# Shaping a minibinder against a Flavobacterium DUF4435 protein

The target was a DUF4435 domain-containing protein from Flavobacterium, and the sequence used may represent a single domain of it. The site lay across helices, loops and a little strand, mixing charged, polar and hydrophobic side chains. The binder was a helical minibinder of 93 residues.

Target sequence: MIDFNLHKIFVEGKTDQAFIQFVFENQFAIKLEEIQVKNAIVDCGGWTNIAKQKKVLLDPMRLENNGKNIVVFDADGKENKGGFKKRKAELEKIAEELNVSFEVFLFPDNESDGDLELFYSSCFKEDKSFFKECWNNMYACLDGNKKELNLKFPKSAEMVFSYVDLFEQYKSDEYKNSKSKRSYFDDNLWEFDFEKNEYLKKLISFLKEHLQE

Starting binder: MSELEKLAEKAYKKAKKLVESDDDDDDDDEVEQELLMAISYFYIKAKKVIKKAAKDGGDEDDDEEEELFEKAFDNFYNKLLDLQRKRRRKRRR

Here is the predicted structure of the unmutated complex.
């Protein structure tokens, strides 16, 4: 059983926090109240702010009782001055400078460039998964016709938002002000196959390895 | 039981003092960290109190002690949440 008041998981934002909560509730059979979510899954407000969490990372009450620190961030890519190897090295340097210990998982798979939205695109509902191929073909067409384009725009967030806007008919009305977890957990849009999806399996394996026992 | 209440009051008083500080710089992250540490402090100390009471009082009556712990913890948590909500409303742009 995971002790959510002893271990801390640090994430980049609210969407990440909601997703990790969903994973715990669905794969670890634990229901978290709103207060427990904020306590166990700490929203850093961006990867560069992990150093501001120094007091929580070094809390002697937690560490003396075998509390673990876990970091689940985006790897990002070259266009964000990131990338898997670079972001991991940056986080390892911060851990060394602060004299803290944390284990790192970088979306989408803890080895490739990308982010949570790329991770989510692997979870498109099966009957709508053709959208990803359509998106990739459009992008390739546009990219092939742009000259002097030095930037890769892995527009994973835009791909996900376009997917949601296209298939979420009952939200075409007035309130698009919320990136609620409902938009990221709607059974009509998403299929979270924890047995077949490689991104999900890698995340679950990581969490089990470092938080259980 | 009064030991759990003393722990909760100690953790809450420290958190309340920090949250009600009229410091206007970038302290919102530090305030949130102190709240998280207060939660951990109460949880860990209270868990040890319950564990000791279970050893001293026998084994199979832990349900009553666990229920009292959960009630005290929920009350403490809700008080902290109220403090955080009031601070955020006061300091929103």
């Amino acid at each position: 059983m995971i002790d959510f008041n002893l271990h801390k998981i640090f994430v980049e934002g609210k969407t990440d926090q909601a997703f990790i909560q969903f994973v715990f509730e669905n794969q670890f059979a634990i229901k978290l109240e709103e207060i427990q979510v904020k306590n166990a899954i700490v929203d850093c407000g961006g990867w560069t702010n992990i150093a501001k969490q120094k007091k929580v990372l070094l809390d002697p009450m937690r560490l003396e009782n075998n509390g673990k620190n876990i970091v689940v961030f985006d790897a990002d890519g070259k266009e964000n001055k990131g990338g898997f190897k670079k972001r991991k090295a940056e986080l390892e340097k911060i851990a060394e400078e602060l004299n803290v210990s944390f284990e790192v998982f970088l979306f989408p798979d803890n080895e490739s460039d990308g982010d949570l939205e790329l991770f989510y695109s692997s979870c498109f509902k099966e009957d709508k998964s053709f959208f990803k191929e359509c998106w990739n073909n459009m992008y390739a067409c546009l990219d092939g016709n742009k000259k002097e384009l030095n930037l890769k725009f892995p527009k994973s967030a835009e791909m996900v938002f376009s997917y949601v806007d296209l298939f979420e008919q009952y939200k075409s009305d007035e309130y698009k002000n919320s990136k609620s977890k409902r938009s990221y957990f709607d059974d009509n849009l998403w299929e979270f196959d924890f047995e077949k999806n490689e991104y999900l399996k890698k995340l679950i394996s990581f969490l089990k390895e470092h938080l259980q026992e | 039981m009064s030991e759990l209440e003393k722990l909760a009051e100690k953790a809450y008083k420290k958190a309340k003092k920090l949250v009600e500080s009229d410091d206007d710089d970038d302290d919102d992250d530090e305030v949130e960290q102190e709240l998280l540490m207060a939660i951990s402090y109460f949880y860990i100390k209270a868990k040890k109190v319950i564990k000791k009471a279970a050893k001293d009082g026998g084994d199979e009556d832990d349900d009553e002690e666990e229920e009292l712990f959960e009630k005290a913890f929920d009350n403490f948590y809700n008080k902290l949440l109220d403090l955080q909500r009031k601070r955020r409303r006061k300091r929103r742009r």

All structures and binding effects here came from computer modelling, not from measurement. Each mutant was built from the best design so far, called the current lead, and replaced it only if predicted to be better. The starting binder had no reliably modelled position on the target.

## The face of helix 2

The first mutant changed I to L at position 44, in the binder's second helix, and N to L at position 78, in its third. Relative to the starting design, the pair was predicted to disfavor complex formation. Neither design settled into a dependable pose, so no contacts could explain the difference. The changes were dropped.

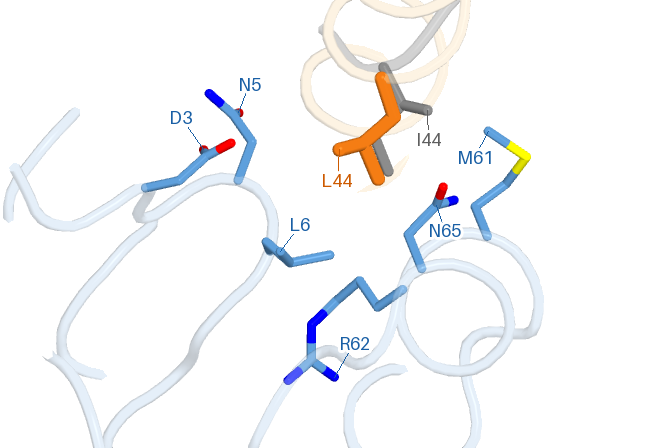
I to L at position 44 near target L6, M61, R62 and N65, with the old side chain in gray, the new one in orange and target residues in blue. Here and below, any dashes link polar atoms that lie close in one sampled model; only those that persist from model to model count as bonds in the text.

Changing M to I at position 37, in helix 2, was predicted to make the binder stick more tightly. The complex now had a well-defined arrangement, with binder I37 lying against target K55 and D59. Isoleucine is shorter and less flexible than methionine, and it may have fitted better against the carbon portions of those charged residues. This mutant became the current lead.

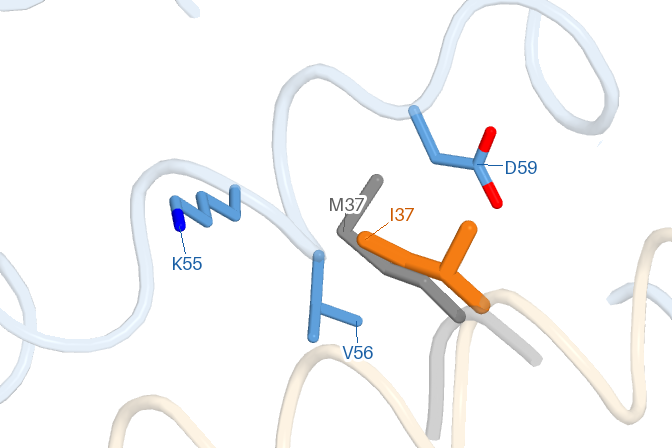
M to I at position 37, beside target K55, V56 and D59.

With Y to F at position 43 and I to V at position 44, the binder's modelled hold loosened. Binder Y43 had hydrogen-bonded to target D3 and rested against D3 and N5, while binder I44 had nestled among target L6, M61, R62 and N65. The mutant lacked the tyrosine hydroxyl and an isoleucine methyl group, and its pose became uncertain. Either loss could have been responsible, and neither change was kept.

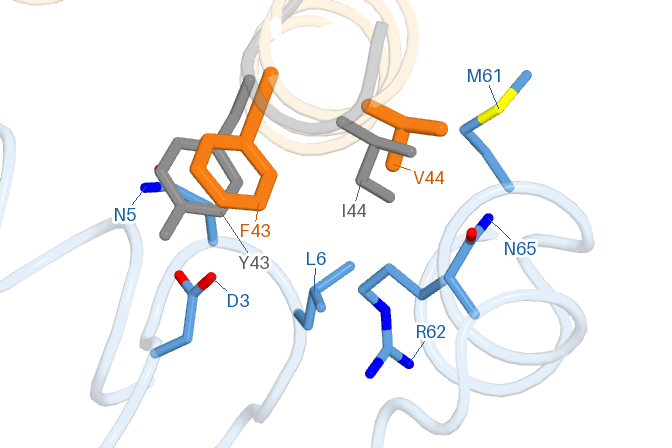
Y to F at position 43 and I to V at position 44, with target D3, N5, L6, M61, R62 and N65.

Compared with the current lead, E to S at position 30 seemed in the model to disfavor the complex. Binder E30 had formed a salt bridge with target K55, which a short, neutral serine could not replace. That may be why the mutant had no clear placement. Glutamate stayed.

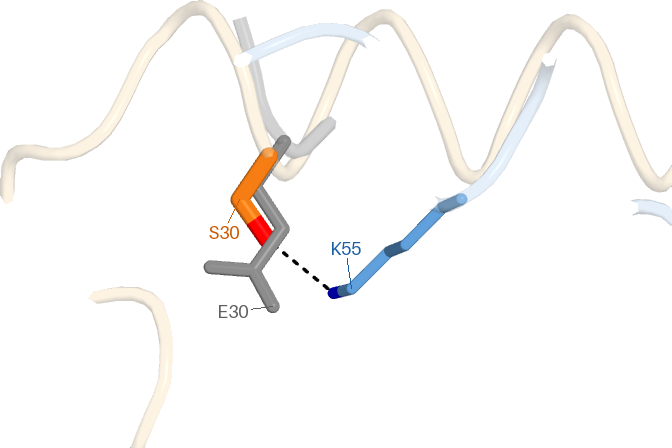
E to S at position 30, near target K55.

Put simply, K to L at position 45 was expected to make the binder stick less tightly. Binder K45 had leaned on target M61, and the mutant could not be positioned reliably. Leucine would ordinarily suit a methionine neighbor, so the contacts did not explain this result. Lysine was retained.

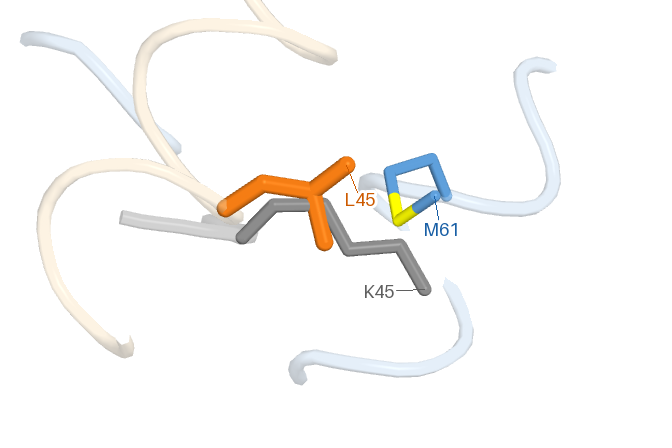
K to L at position 45, next to target M61.

With L to D at position 36 and S to G at position 40, the predicted hold loosened greatly. Binder L36 had touched target N39, V42 and V56, and binder S40 had touched target R62. Aspartate put a charge where leucine had met valines, while glycine removed a side chain and tends to destabilize helices. Either could have cost the mutant its defined pose, and both were discarded.

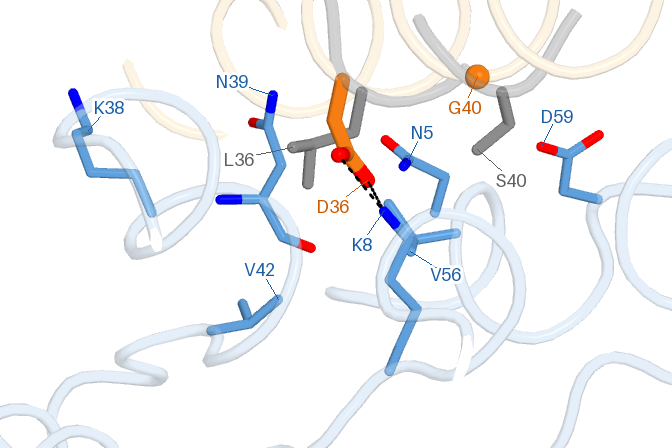
L to D at position 36 and S to G at position 40, among target N5, K8, N39, V42, V56 and D59.

Against the current lead, I to K at position 37 was computed to disfavor complex formation strongly. The packing of binder I37 on target K55 and D59 gave way to an uncertain pose. Lysine might have paired with D59, but it also brought positive charge toward K55. Taken with the methionine result, this suggested a preference for a compact hydrophobic side chain over a long, flexible one. Isoleucine remained.

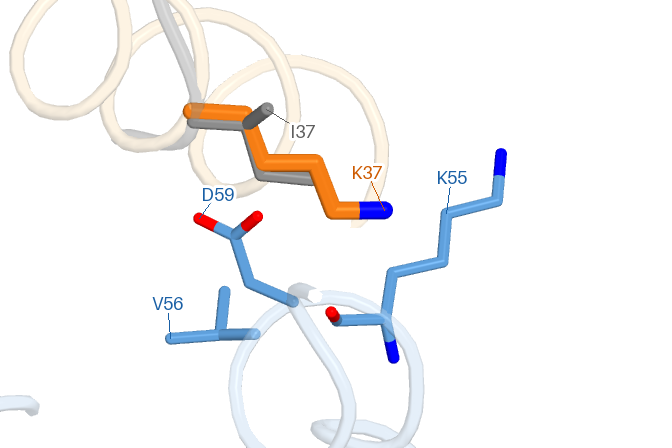
I to K at position 37, laid onto the earlier design's pose beside target K55, V56 and D59.

## Helix 3 and the edges of the interface

Changing R to Y at position 88, in helix 3, was predicted to leave the binder sticking about as before. Binder R88 had sat close to the like charge of target K38, whereas tyrosine made no lasting target contact. Any repulsion there was apparently minor, and the change was not adopted.

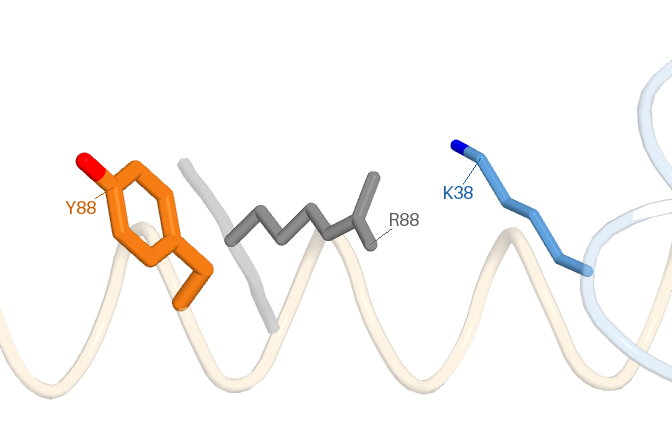
R to Y at position 88, near target K38.

With Y to R at position 77, also in helix 3, the computed hold weakened. The ring of binder Y77 had rested on target I35 and Q36, and the mutant had no dependable pose. A flexible, charged arginine was probably a poorer cover for the hydrophobic I35. Tyrosine was kept.

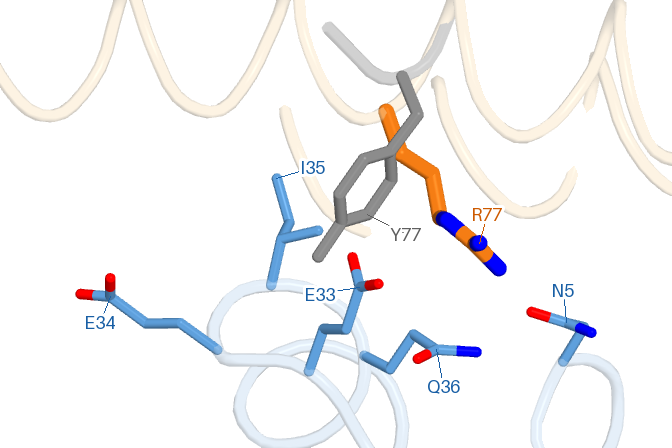
Y to R at position 77, with target E34, I35 and Q36.

Relative to the current lead, Q to L at position 33 together with I to V at position 44 was predicted to disfavor the complex heavily. Binder Q33 had hydrogen-bonded to the backbone of target K52 and K55 while touching Q53, K55 and V56. A leucine side chain cannot make such bonds, and valine again shortened the residue facing target L6 and M61. The pose became unreliable and the mutant was set aside. Its drop exceeded that of the earlier V44 mutant, hinting that the glutamine mattered, although it was never changed alone.

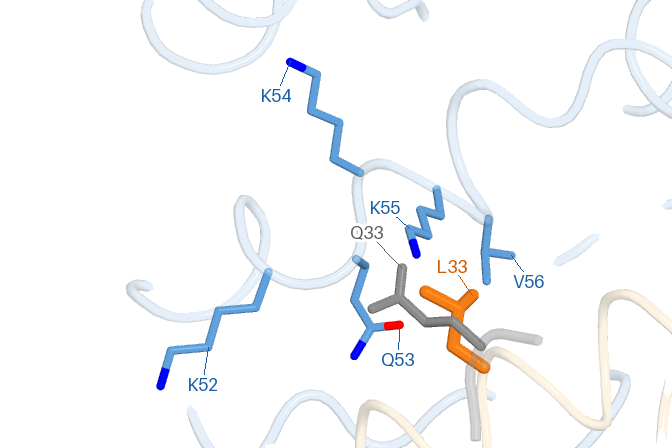
Q to L at position 33, laid onto the earlier design's pose beside target K52, Q53, K55 and V56.

## Around the target's N5 and N39

Together, D to L at position 22 and S to D at position 40 were expected to make the binder stick more tightly. Binder position 22, in a loop, had no persistent target contact with either residue. Where binder S40 had touched target R62, D40 hydrogen-bonded to target N5 and N39, packed against N5 and formed a salt bridge with K8, though it lay near the like charge of D59.

Elsewhere, binder K47 gained a salt bridge to target D3. The binder lost the bridge from E30 to target K55 and the hydrogen bonds from Q33 to the K55 backbone and from Y43 to D3, so those links were evidently dispensable in this setting. The new polar network made D40 the likelier source of the gain, but the changes were not separated. Both entered the current lead.

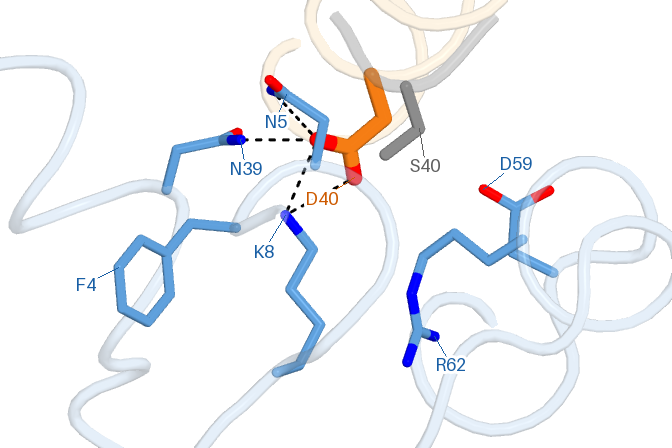
S to D at position 40, among target N5, K8, N39, D59 and R62.

With L to F at position 36, the modelled hold tightened. In the current lead, binder L36 had packed only on target N39, whereas F36 also reached I35 and K38. Binder Q33 gained a hydrogen bond to target Q53 as well. The broad ring plausibly covered more of the target helix, and this mutant became the current lead.

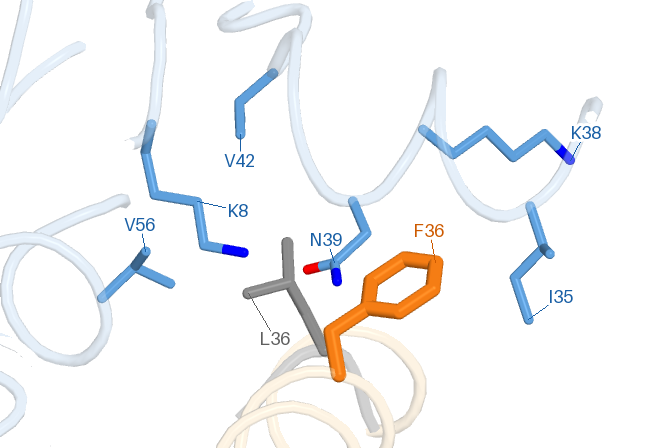
L to F at position 36, beside target I35, K38, N39 and V56.

G to D at position 58 seemed to leave predicted complex formation essentially unaffected. This binder loop position made no steady contact before or after. Binder I37 picked up packing against target V56 without evident benefit, and glycine stayed.

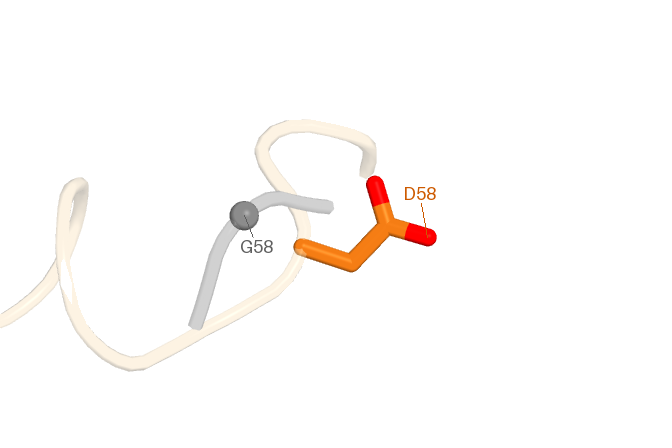
G to D at position 58, with no target residue close enough to be drawn.

## The flanks of helix 2 and the outer surface

Put simply, E to Y at position 32 with I to F at position 44 was predicted to make the binder stick far less tightly. Binder E32 had only grazed target K38, while Y32 packed against it and hydrogen-bonded to it. Binder F44 kept the isoleucine's neighbors and added target N5. Binder Y43 regained its packing and hydrogen bond with target D3, and binder Y77 again touched target Q36.

However, the hydrogen bonds from binder Q33 to target Q53 and from binder K48 to target N65 disappeared. The bulkier residues may have shifted the helix, but the contacts alone did not account for so large a drop, or show which change caused it. Neither was carried forward.

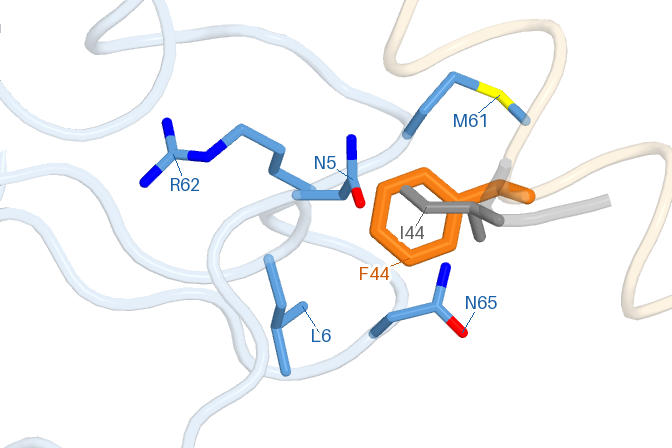
I to F at position 44, among target N5, L6, M61, R62 and N65.

With K to E at position 10, in helix 1, and D to K at position 74, in helix 3, the predicted hold was about the same. Neither binder position engaged the target steadily with either charge, which probably explained the indifference. The current lead stood.

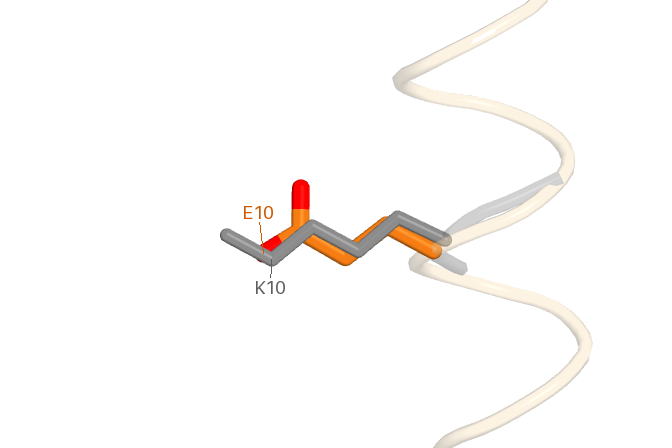
K to E at position 10, with no target residue near enough to be shown.

Relative to the current lead, F to I at position 36 with K to R at position 47 left the modelled complex about as favorable. Binder I36 kept target N39 and touched V56 in place of I35 and K38. Binder R47 preserved the salt bridge to target D3 and added a hydrogen bond to N5. Binder E30 recovered its bridge to target K55, while binder Q33 traded its hydrogen bond with target Q53 for packing there and a bond to the K55 backbone. Gains and losses may have balanced, and the changes were not adopted.

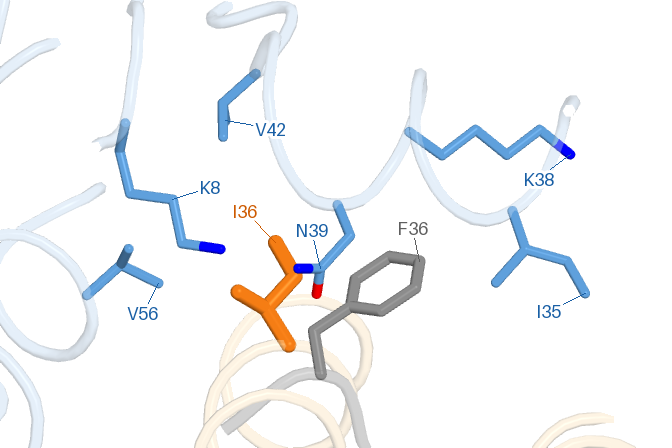
F to I at position 36, near target I35, K38, N39 and V56.

## The whole interface

The best design overall carried D to L at position 22, L to F at position 36, M to I at position 37 and S to D at position 40. It had a confidently modelled interface and was predicted to bind far better than the starting design.

Final binder: MSELEKLAEKAYKKAKKLVESLDDDDDDDEVEQELFIAIDYFYIKAKKVIKKAAKDGGDEDDDEEEELFEKAFDNFYNKLLDLQRKRRRKRRR

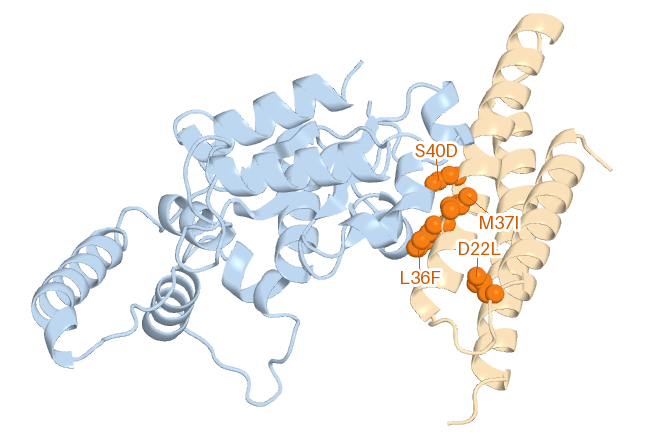
The final complex, with the target in pale blue, the binder in pale orange and side chains that differ from the start as orange spheres.

The predictions favored a binder whose second helix carried most of the interface. At binder position 37, they preferred compact, hydrophobic isoleucine against target K55. Position 36 suited a hydrophobic residue near target N39, with phenylalanine ahead of leucine and isoleucine comparable when paired with R47. Binder I44 sat among target L6, M61, R62 and N65, and every mutant replacing it fared worse, though each carried a second change. Binder Y41 and K45 lay against target M61, and Y77 from helix 3 covered target I35.

Polar partners completed the favored surface: aspartate at binder position 40 for target N5, K8 and N39, and glutamine at 33 for target Q53 and the K52 backbone. Binder E34 paired with target K55, K47 with D3, and K48 with N65.

The predictions argued against lysine at binder position 37, arginine at 77, leucine at 45 and serine at 30. Less certainly, because they came in pairs, they also discouraged aspartate at 36, glycine at 40, leucine at 33, tyrosine at 32 and phenylalanine at 43. Changes at positions 10, 58, 74 and 88 offered no predicted advantage, and added contacts alone did not guarantee one.